# Tuning a nanobody against a ShlB/FhaC/HecB family protein

The target is a ShlB/FhaC/HecB family hemolysin secretion/activation protein from Enterobacterales.

Target sequence: MPRSKFRRFSASASWFYPMTSTVYWLTAAWGQTTPDRLYASEQLSVGGQYSVRGLKEQYLSGNRGGYWRNELTWQWMTVPGVGAFSATGALDTGHVMRQKGITDGGTLTGASVGLELTGRRLSQALTLGMPLSYPDRLSPDKHVVYWQATVSL

Starting nanobody, numbered sequentially along the chain: QVQLVESGGGSVQAGGSLRLSCAASGKSFELKRYGWFRQAPGKEREGVAALLSQFGMPYYADSVKGRFTVSLDNAKNTVYLQMNSLKPEDTALYYCAANNYFPVDVLNEDVYFYWGQGTQVTVSA

Predicted complex (target, then binder):
């Protein structure tokens, strides 16, 4: 019985670095490797809001790879009882290893800027992103918009 | 919403210890920072300790460094303040606070918007 149970190794690390009373750097990396062939639903995906910002409908997938996300956030205003207003710049890169018969792989790099309200009852984030580098076979839009809202009931 | 409930306050002789608890309920999984504050009679409320929950990074006011320890039990959604070597000047109403973003000025009460009702700590000489 080959691999009714498969081995997949992943690791993540993150670091929060307060630079001033209103500015912080958040950096995070995630990676996955496996000796096994994974179903498509189990493969990692690189490209998009939660991996390499600046891409939306174009991405890389495969069995082995990872990404590294970097955010610099300025909390320019905190209103007691309401929440915090922030601006975030991001620079992300990720890689999927080429694997014959599965994926050509490649490297993505993207950037974004965004505005955020993080409040007690309502949180919103509006992010404008752009791809900086990608494999020639991809044709990503020059700009993407991510919008996220959360309502706490 | 998030509800915070403190417990563990009481009276103790100088040199003693107490452990405060703050149980978080509701959408507590979204919380990024917990803080402990205290207000002595006739004084302004001051920050005592804070914890960046995802990273386990504690911060302490100078007046309590080495004596107080903040910690989090993720399974119980409960933050603790272990207070050792208590002094009469530690007598105060202690509050638990939290928010769902990464405040940088972590001992400033203005950066927290969820608050408990407080638990009294009294330290006798």
């Amino acid at each position: 019985m080959p691999r009714s149970k498969f081995r997949r190794f992943s690791a993540s690390a993150s670091w929060f670095y307060p630079m001033t009373s209103t500015v912080y750097w958040l950096t995070a990396a995630w990676g996955q490797t496996t000796p096994d062939r994974l179903y498509a639903s189990e493969q990692l995906s690189v490209g998009g809001q939660y991996s390499v910002r600046g891409l939306k409908e174009q991405y890389l997938s495969g069995n082995r790879g990872g990404y590294w996300r970097n955010e610099l956030t300025w909390q320019w205003m905190t209103v007691p009882g309401v929440g915090a207003f922030s601006a975030t710049g991001a620079l992300d890169t990720g890689h999927v290893m080429r694997q014959k018969g599965i994926t050509d792989g490649g490297t993505l790099t993207g950037a974004s800027v965004g505005l955020e309200l993080t409040g007690r009852r309502l949180s919103q984030a509006l992010t404008l992103g752009m791809p900086l580098s990608y494999p020639d076979r991809l044709s990503p839009d020059k700009h993407v918009v991510y919008w996220q809202a959360t309502v706490s009931l | 919403q998030v509800q915070l409930v403190e417990s563990g306050g009481g009276s103790v002789q100088a040199g003693g210890s107490l452990r405060l608890s703050c149980a978080a309920s509701g959408k507590s999984f979204e919380l990024k920072r917990y803080g402990w504050f205290r207000q002595a009679p006739g004084k302004e409320r001051e920050g005592v300790a804070a914890l960046l929950s995802q990273f386990g990074m504690p911060y302490y006011a100078d007046s309590v460094k080495g004596r107080f320890t903040v910690s989090l039990d993720n399974a119980k959604n409960t933050v603790y303040l272990q207070m050792n070597s208590l002094k009469p000047e530690d007598t105060a109403l202690y509050y638990c606070a939290a928010n769902n973003y990464f405040p940088v000025d972590v001992l400033n009460e203005d950066v927290y918007f969820y608050w408990g009702q407080g638990t009294q700590v009294t330290v006798s000489a």

However plausible they look, all structures and binding effects here are computed, not measured.

## Round 1: What does Y101->L do in the nanobody's CDR3?

Leucine replaces an aromatic ring. The starting design has no reliable pose, so Y101 has no known partners.

Prediction: The substitution is disfavored by the calculation. The pose stays uncertain, leaving no contacts to explain why.

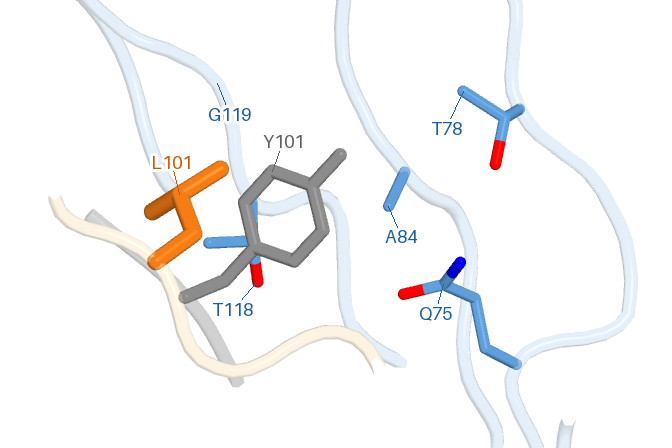
Y101->L near target A84 and T118, with the old side chain gray, the new one orange and target residues blue. Dashes in these pictures mark polar contacts in a single prediction; only those that persist from model to model count as bonds in the text.

## Round 2: How do V111->R and Y114->I fare together?

These CDR3 substitutions add a positive charge and remove a ring, at positions with no established contacts.

Prediction: The pair is expected to weaken binding. Still lacking a dependable pose, we cannot single out either change.

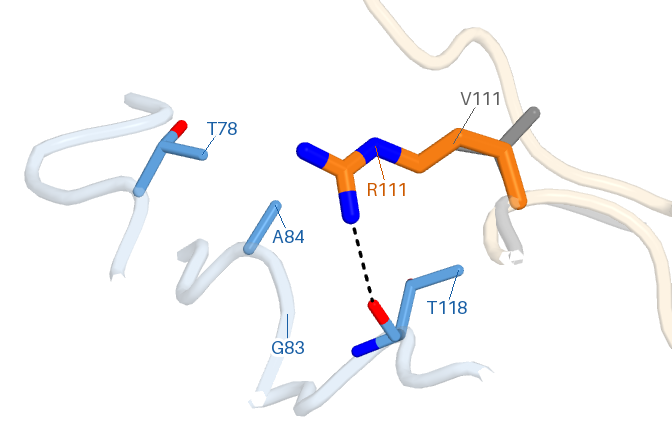
V111->R near target T78 and A84, with the old binder laid onto the new pose.

## Round 3: What about the charges of Y59->R and F102->D?

Two aromatic residues, in CDR2 and CDR3 respectively, become charged. Neither has a trustworthy placement on the target.

Prediction: The calculation disfavors this variant. Its pose is also unresolved, and the starting design remains the current lead.

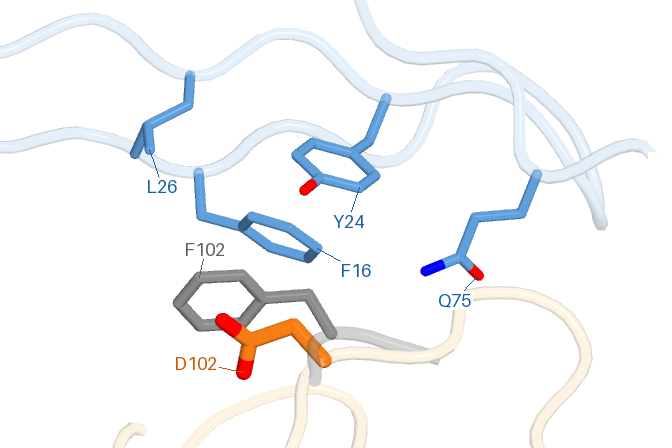
F102->D near target F16, Y24 and Q75.

## Round 4: How does CDR3 respond to F102->L and P103->S?

These neighbors, whose contacts are likewise unknown, become an aliphatic residue and a small polar one.

Prediction: The modelled interface improves, and both substitutions enter the current lead. A credible pose emerges, with L102 against target F16 and Y24 and its backbone hydrogen-bonded to target Q75. S103 only grazes target F16 and Q75. Leucine may suit the aromatic patch, or losing proline may free the loop; this round cannot separate the two.

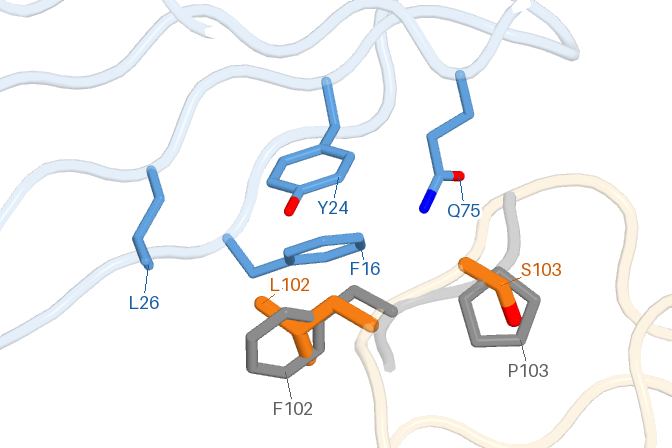
F102->L and P103->S beside target F16, Y24 and Q75.

## Round 5: What does the hydroxyl of F113->Y change?

In CDR3, F113 rests on target G83, T118, G119 and R120.

Prediction: Tyrosine is predicted to weaken binding. The pose becomes uncertain again, perhaps because a ring lying so close to the target's backbone leaves little room for a hydroxyl.

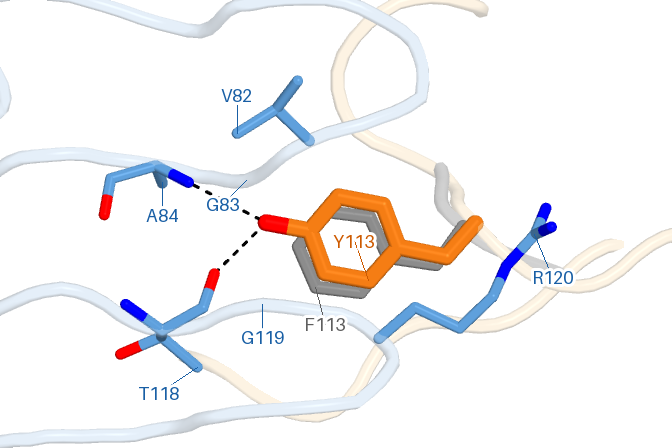
F113->Y near target G83, G119 and R120.

## Round 6: What happens when V104->A shortens a side chain?

This CDR3 valine touches target P18, S21, T22 and Y24.

Prediction: Alanine is favored by the calculation and joins the current lead. It nestles against target T22, V23 and Y24, and its backbone hydrogen-bonds to target Q75. The smaller side chain probably lets the loop sit closer. Elsewhere, binder K27 and E30 gain hydrogen bonds to target L153 and S152 respectively, while binder F55 leaves target W15.

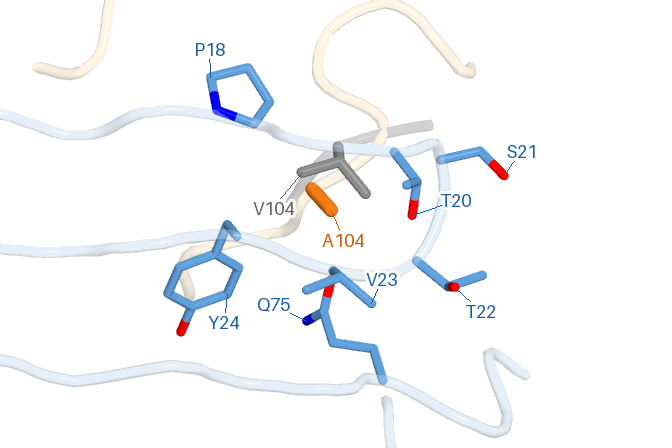
V104->A beside target T22, V23, Y24 and Q75.

## Round 7: How does F113->S compare with the ring?

Binder F113 now spreads across target G81, V82, G83, G119 and R120.

Prediction: With serine, the modelled interface deteriorates. S113 reaches only target G81, and binder K27 stops packing against target L153. Serine seems too small and polar to cover this surface.

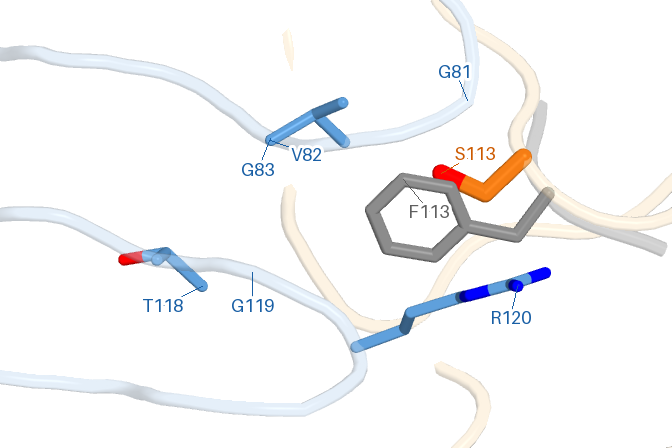
F113->S near target G81, V82 and R120.

## Round 8: What does S103->H bring to CDR3?

Binder S103 makes only glancing contact with target F16, Y24 and Q75.

Prediction: Histidine is predicted to strengthen binding, and the current lead takes it on. H103 leans on target Q75 and hydrogen-bonds to both Q75 and T78. Its ring nitrogens, which can donate or accept hydrogen bonds, apparently reach polar partners that serine cannot.

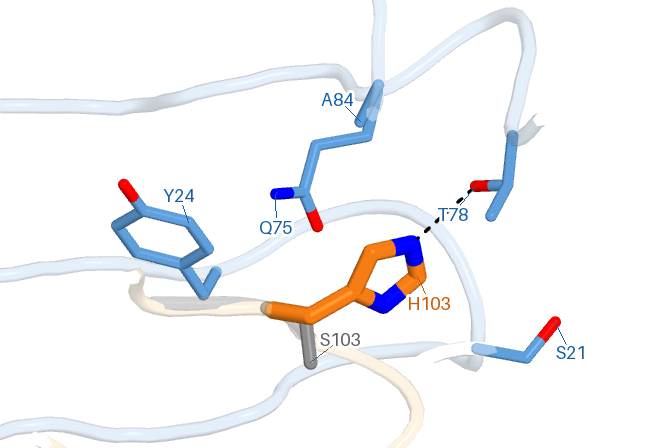
S103->H beside target Q75 and T78.

## Round 9: How do the polar substitutions Y101->R and V106->T fare?

In CDR3, Y101 lies against target A84 and T118, while V106 touches target P18.

Prediction: The calculation strongly disfavors the pair. No reliable pose survives. Both changes make a packing residue more polar, which may be the cost, but their shares are unknown.

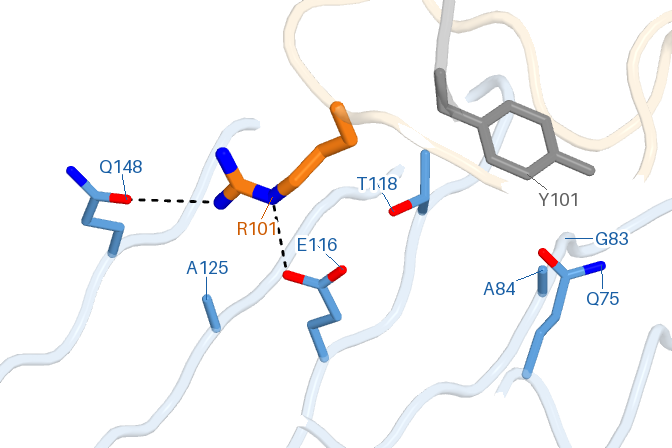
Y101->R near target A84, E116 and T118.

## Round 10: What does a larger ring do in H103->W?

Binder H103 packs against target Q75 and hydrogen-bonds to target Q75 and T78.

Prediction: The modelled interface deteriorates sharply. W103 settles on target A84 without those hydrogen bonds, and binder F113 loses both its contact with target G81 and its backbone hydrogen bond to target R120. The bulky indole probably cannot fit where histidine does and disturbs the loop.

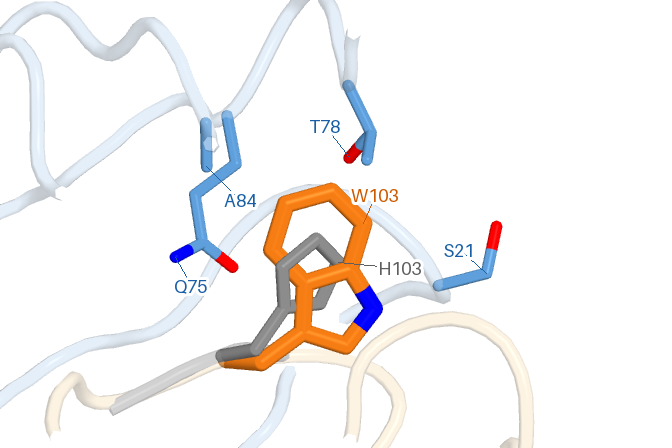
H103->W near target Q75, T78 and A84.

## Round 11: What comes of pairing N100->E with H103->Y?

In CDR3, N100 hydrogen-bonds to the backbone of target R120, and H103 bridges target Q75 and T78.

Prediction: Weaker binding is expected. E100 finds no stable partner, plausibly because glutamate cannot donate a hydrogen bond as asparagine does. Y103 packs on target Q75 and A84 and bonds to the target's T118 backbone, but loses histidine's hydrogen bonds. Binder Y101 trades target A84 for a bond to the G119 backbone, and binder K27 and E30 lose their bonds. Either substitution could be responsible.

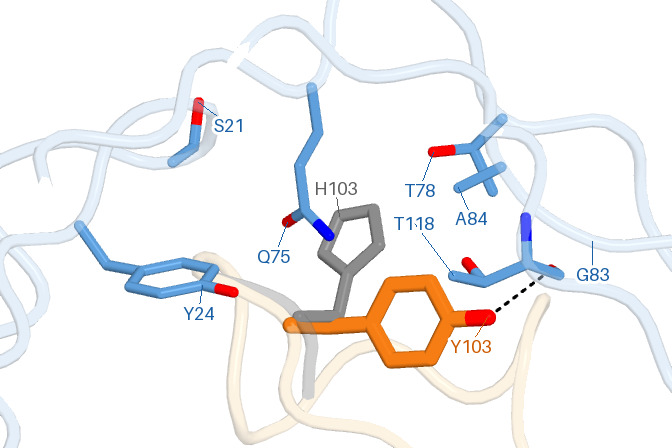
H103->Y near target Q75, T78, A84 and T118.

## Round 12: How do R33->Q and F113->L work together?

R33, in CDR1, packs against target F16. Binder F113 covers target G81, V82, G83, G119 and R120, with a backbone hydrogen bond to R120.

Prediction: The calculation favors the pair, and both are carried into the current lead. Q33 has no lasting target contact. L113 keeps target G81, V82 and R120, including the hydrogen bond. Binder N100 now bonds to the target's G119 backbone and binder V111 meets target T78, while binder V106 leaves target P18. A more compact hydrophobic residue may let CDR3 settle, though removing the R33 charge could also contribute.

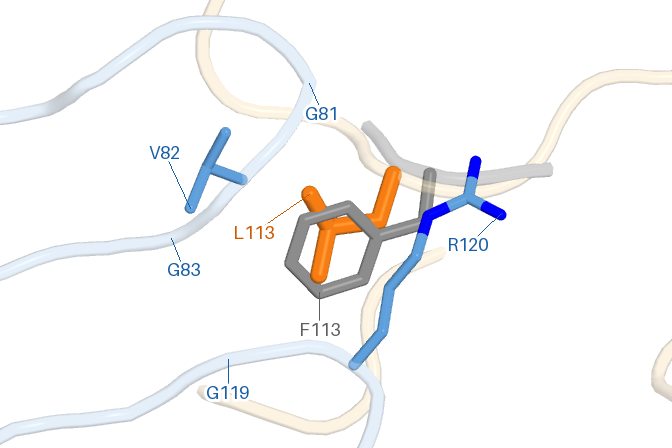
F113->L beside target G81, V82 and R120.

## Round 13: What does A104->L do with its extra reach?

Binder A104 sits against target T22, V23 and Y24, its backbone bonded to target Q75.

Prediction: Leucine is predicted to weaken binding substantially. It keeps those contacts and adds target F16, P18 and S21. However, binder M57 and Y59 in CDR2 lose target W15 and P18 respectively, and binder N100 loses its bond to target G119. The extra bulk likely props the nanobody away from its other anchors.

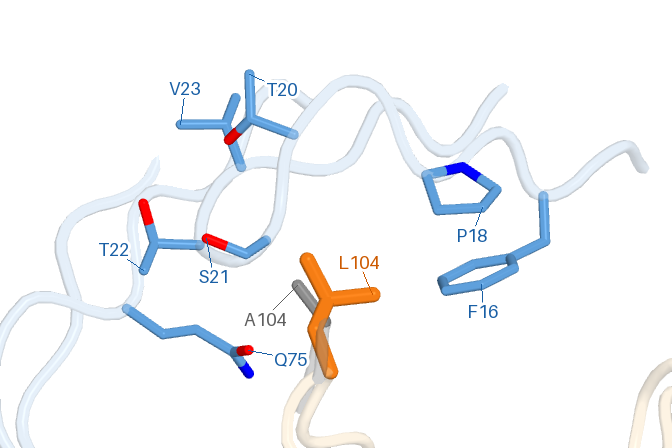
A104->L among target F16, P18, T22 and V23.

## Round 14: What if H103->S and L113->F restore earlier residues?

Binder H103 engages target Q75 and T78, while binder L113 holds target G81, V82 and R120.

Prediction: The double reversal is heavily disfavored by the calculation. S103 merely brushes target F16, Y24 and Q75. F113 shifts onto target G83 and G119, still touching R120 but without the backbone hydrogen bond. Round 8 suggests that losing histidine explains at least part of the drop.

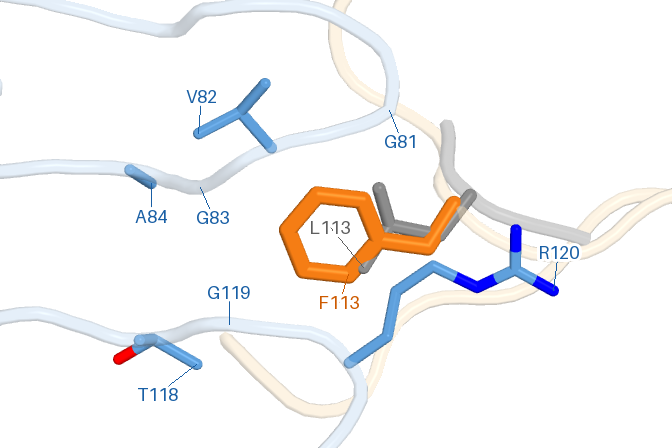
L113->F near target V82, G83, G119 and R120.

## Round 15: How does CDR3 take N100->F with Y101->R?

Binder N100 hydrogen-bonds to the target's G119 backbone, and binder Y101 rests on target A84 and T118.

Prediction: The modelled interface deteriorates markedly. R101 forms a salt bridge with target E116 and keeps T118, but leaves A84. F100 has no steady partner, and binder V111 loses target T78. The salt bridge apparently cannot repay the lost packing and hydrogen bond.

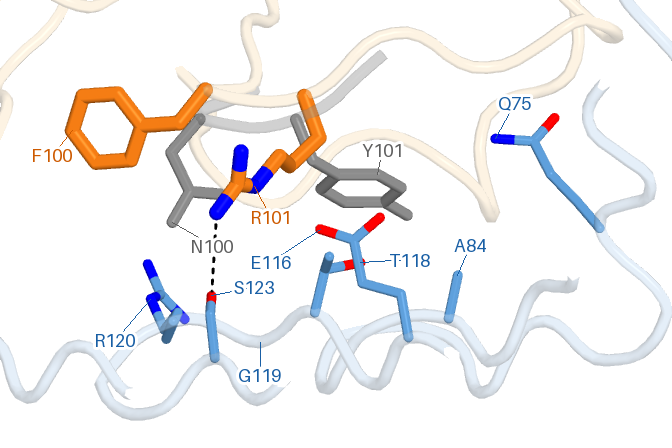
N100->F and Y101->R near target E116, T118 and G119.

## Round 16: What follows from N100->R and D105->Y?

Binder N100 bonds to the target's G119 backbone, and D105, also in CDR3, touches target S21.

Prediction: Computed binding is essentially unchanged, so the current lead stays. R100 packs along target T118 and R120 and hydrogen-bonds to target S152 and the R120 backbone. Y105 still touches target S21, while binder M57 loses target W15. Gains and losses may simply cancel.

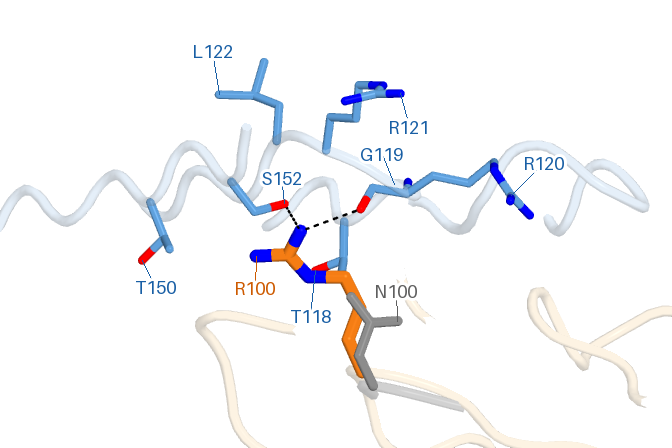
N100->R near target T118, R120 and S152.

## What does this target want from a binder?

The best design comes from round 12 and carries R33->Q, F102->L, P103->H, V104->A and F113->L. It has a confidently modelled interface and is predicted to bind far better than the start.

Final sequence: QVQLVESGGGSVQAGGSLRLSCAASGKSFELKQYGWFRQAPGKEREGVAALLSQFGMPYYADSVKGRFTVSLDNAKNTVYLQMNSLKPEDTALYYCAANNYLHADVLNEDVYLYWGQGTQVTVSA

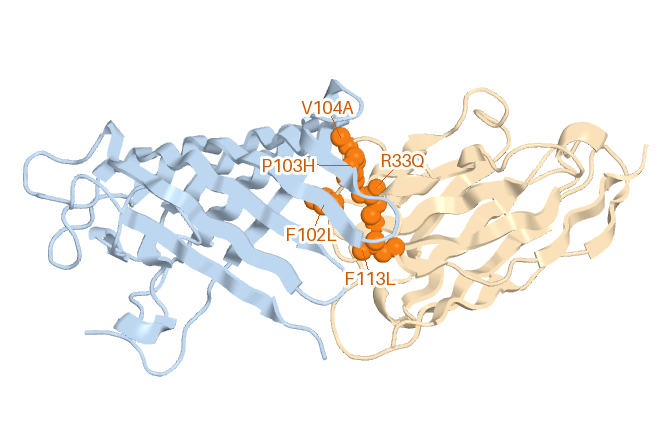
The final complex, with the target pale blue, the nanobody pale orange and side chains that differ from the start as orange spheres.

The predictions favor an interface carried by CDR3, with backbone hydrogen bonds from binder positions 102 and 104 to target Q75. Single substitutions give the clearest advice: histidine at 103 to engage target Q75 and T78, and a small alanine at 104 against target T22, V23 and Y24.

Leucine suits binder position 102, on target F16 and Y24, and position 113, on target G81, V82 and R120, though each arrives alongside another change. The calculation also favors keeping binder Y101 on target A84 and T118, and seems to prefer a hydrogen-bond donor at 100. In CDR2, L52, F55, M57 and Y59 support the modelled pose along the target strand from S14 to P18.

The predictions argue against tryptophan or serine at binder position 103, bulk at 104, and serine or tyrosine at 113. Both variants with arginine at 101 also fare poorly. Here, extra local contacts can be a bad trade when anchors elsewhere are lost.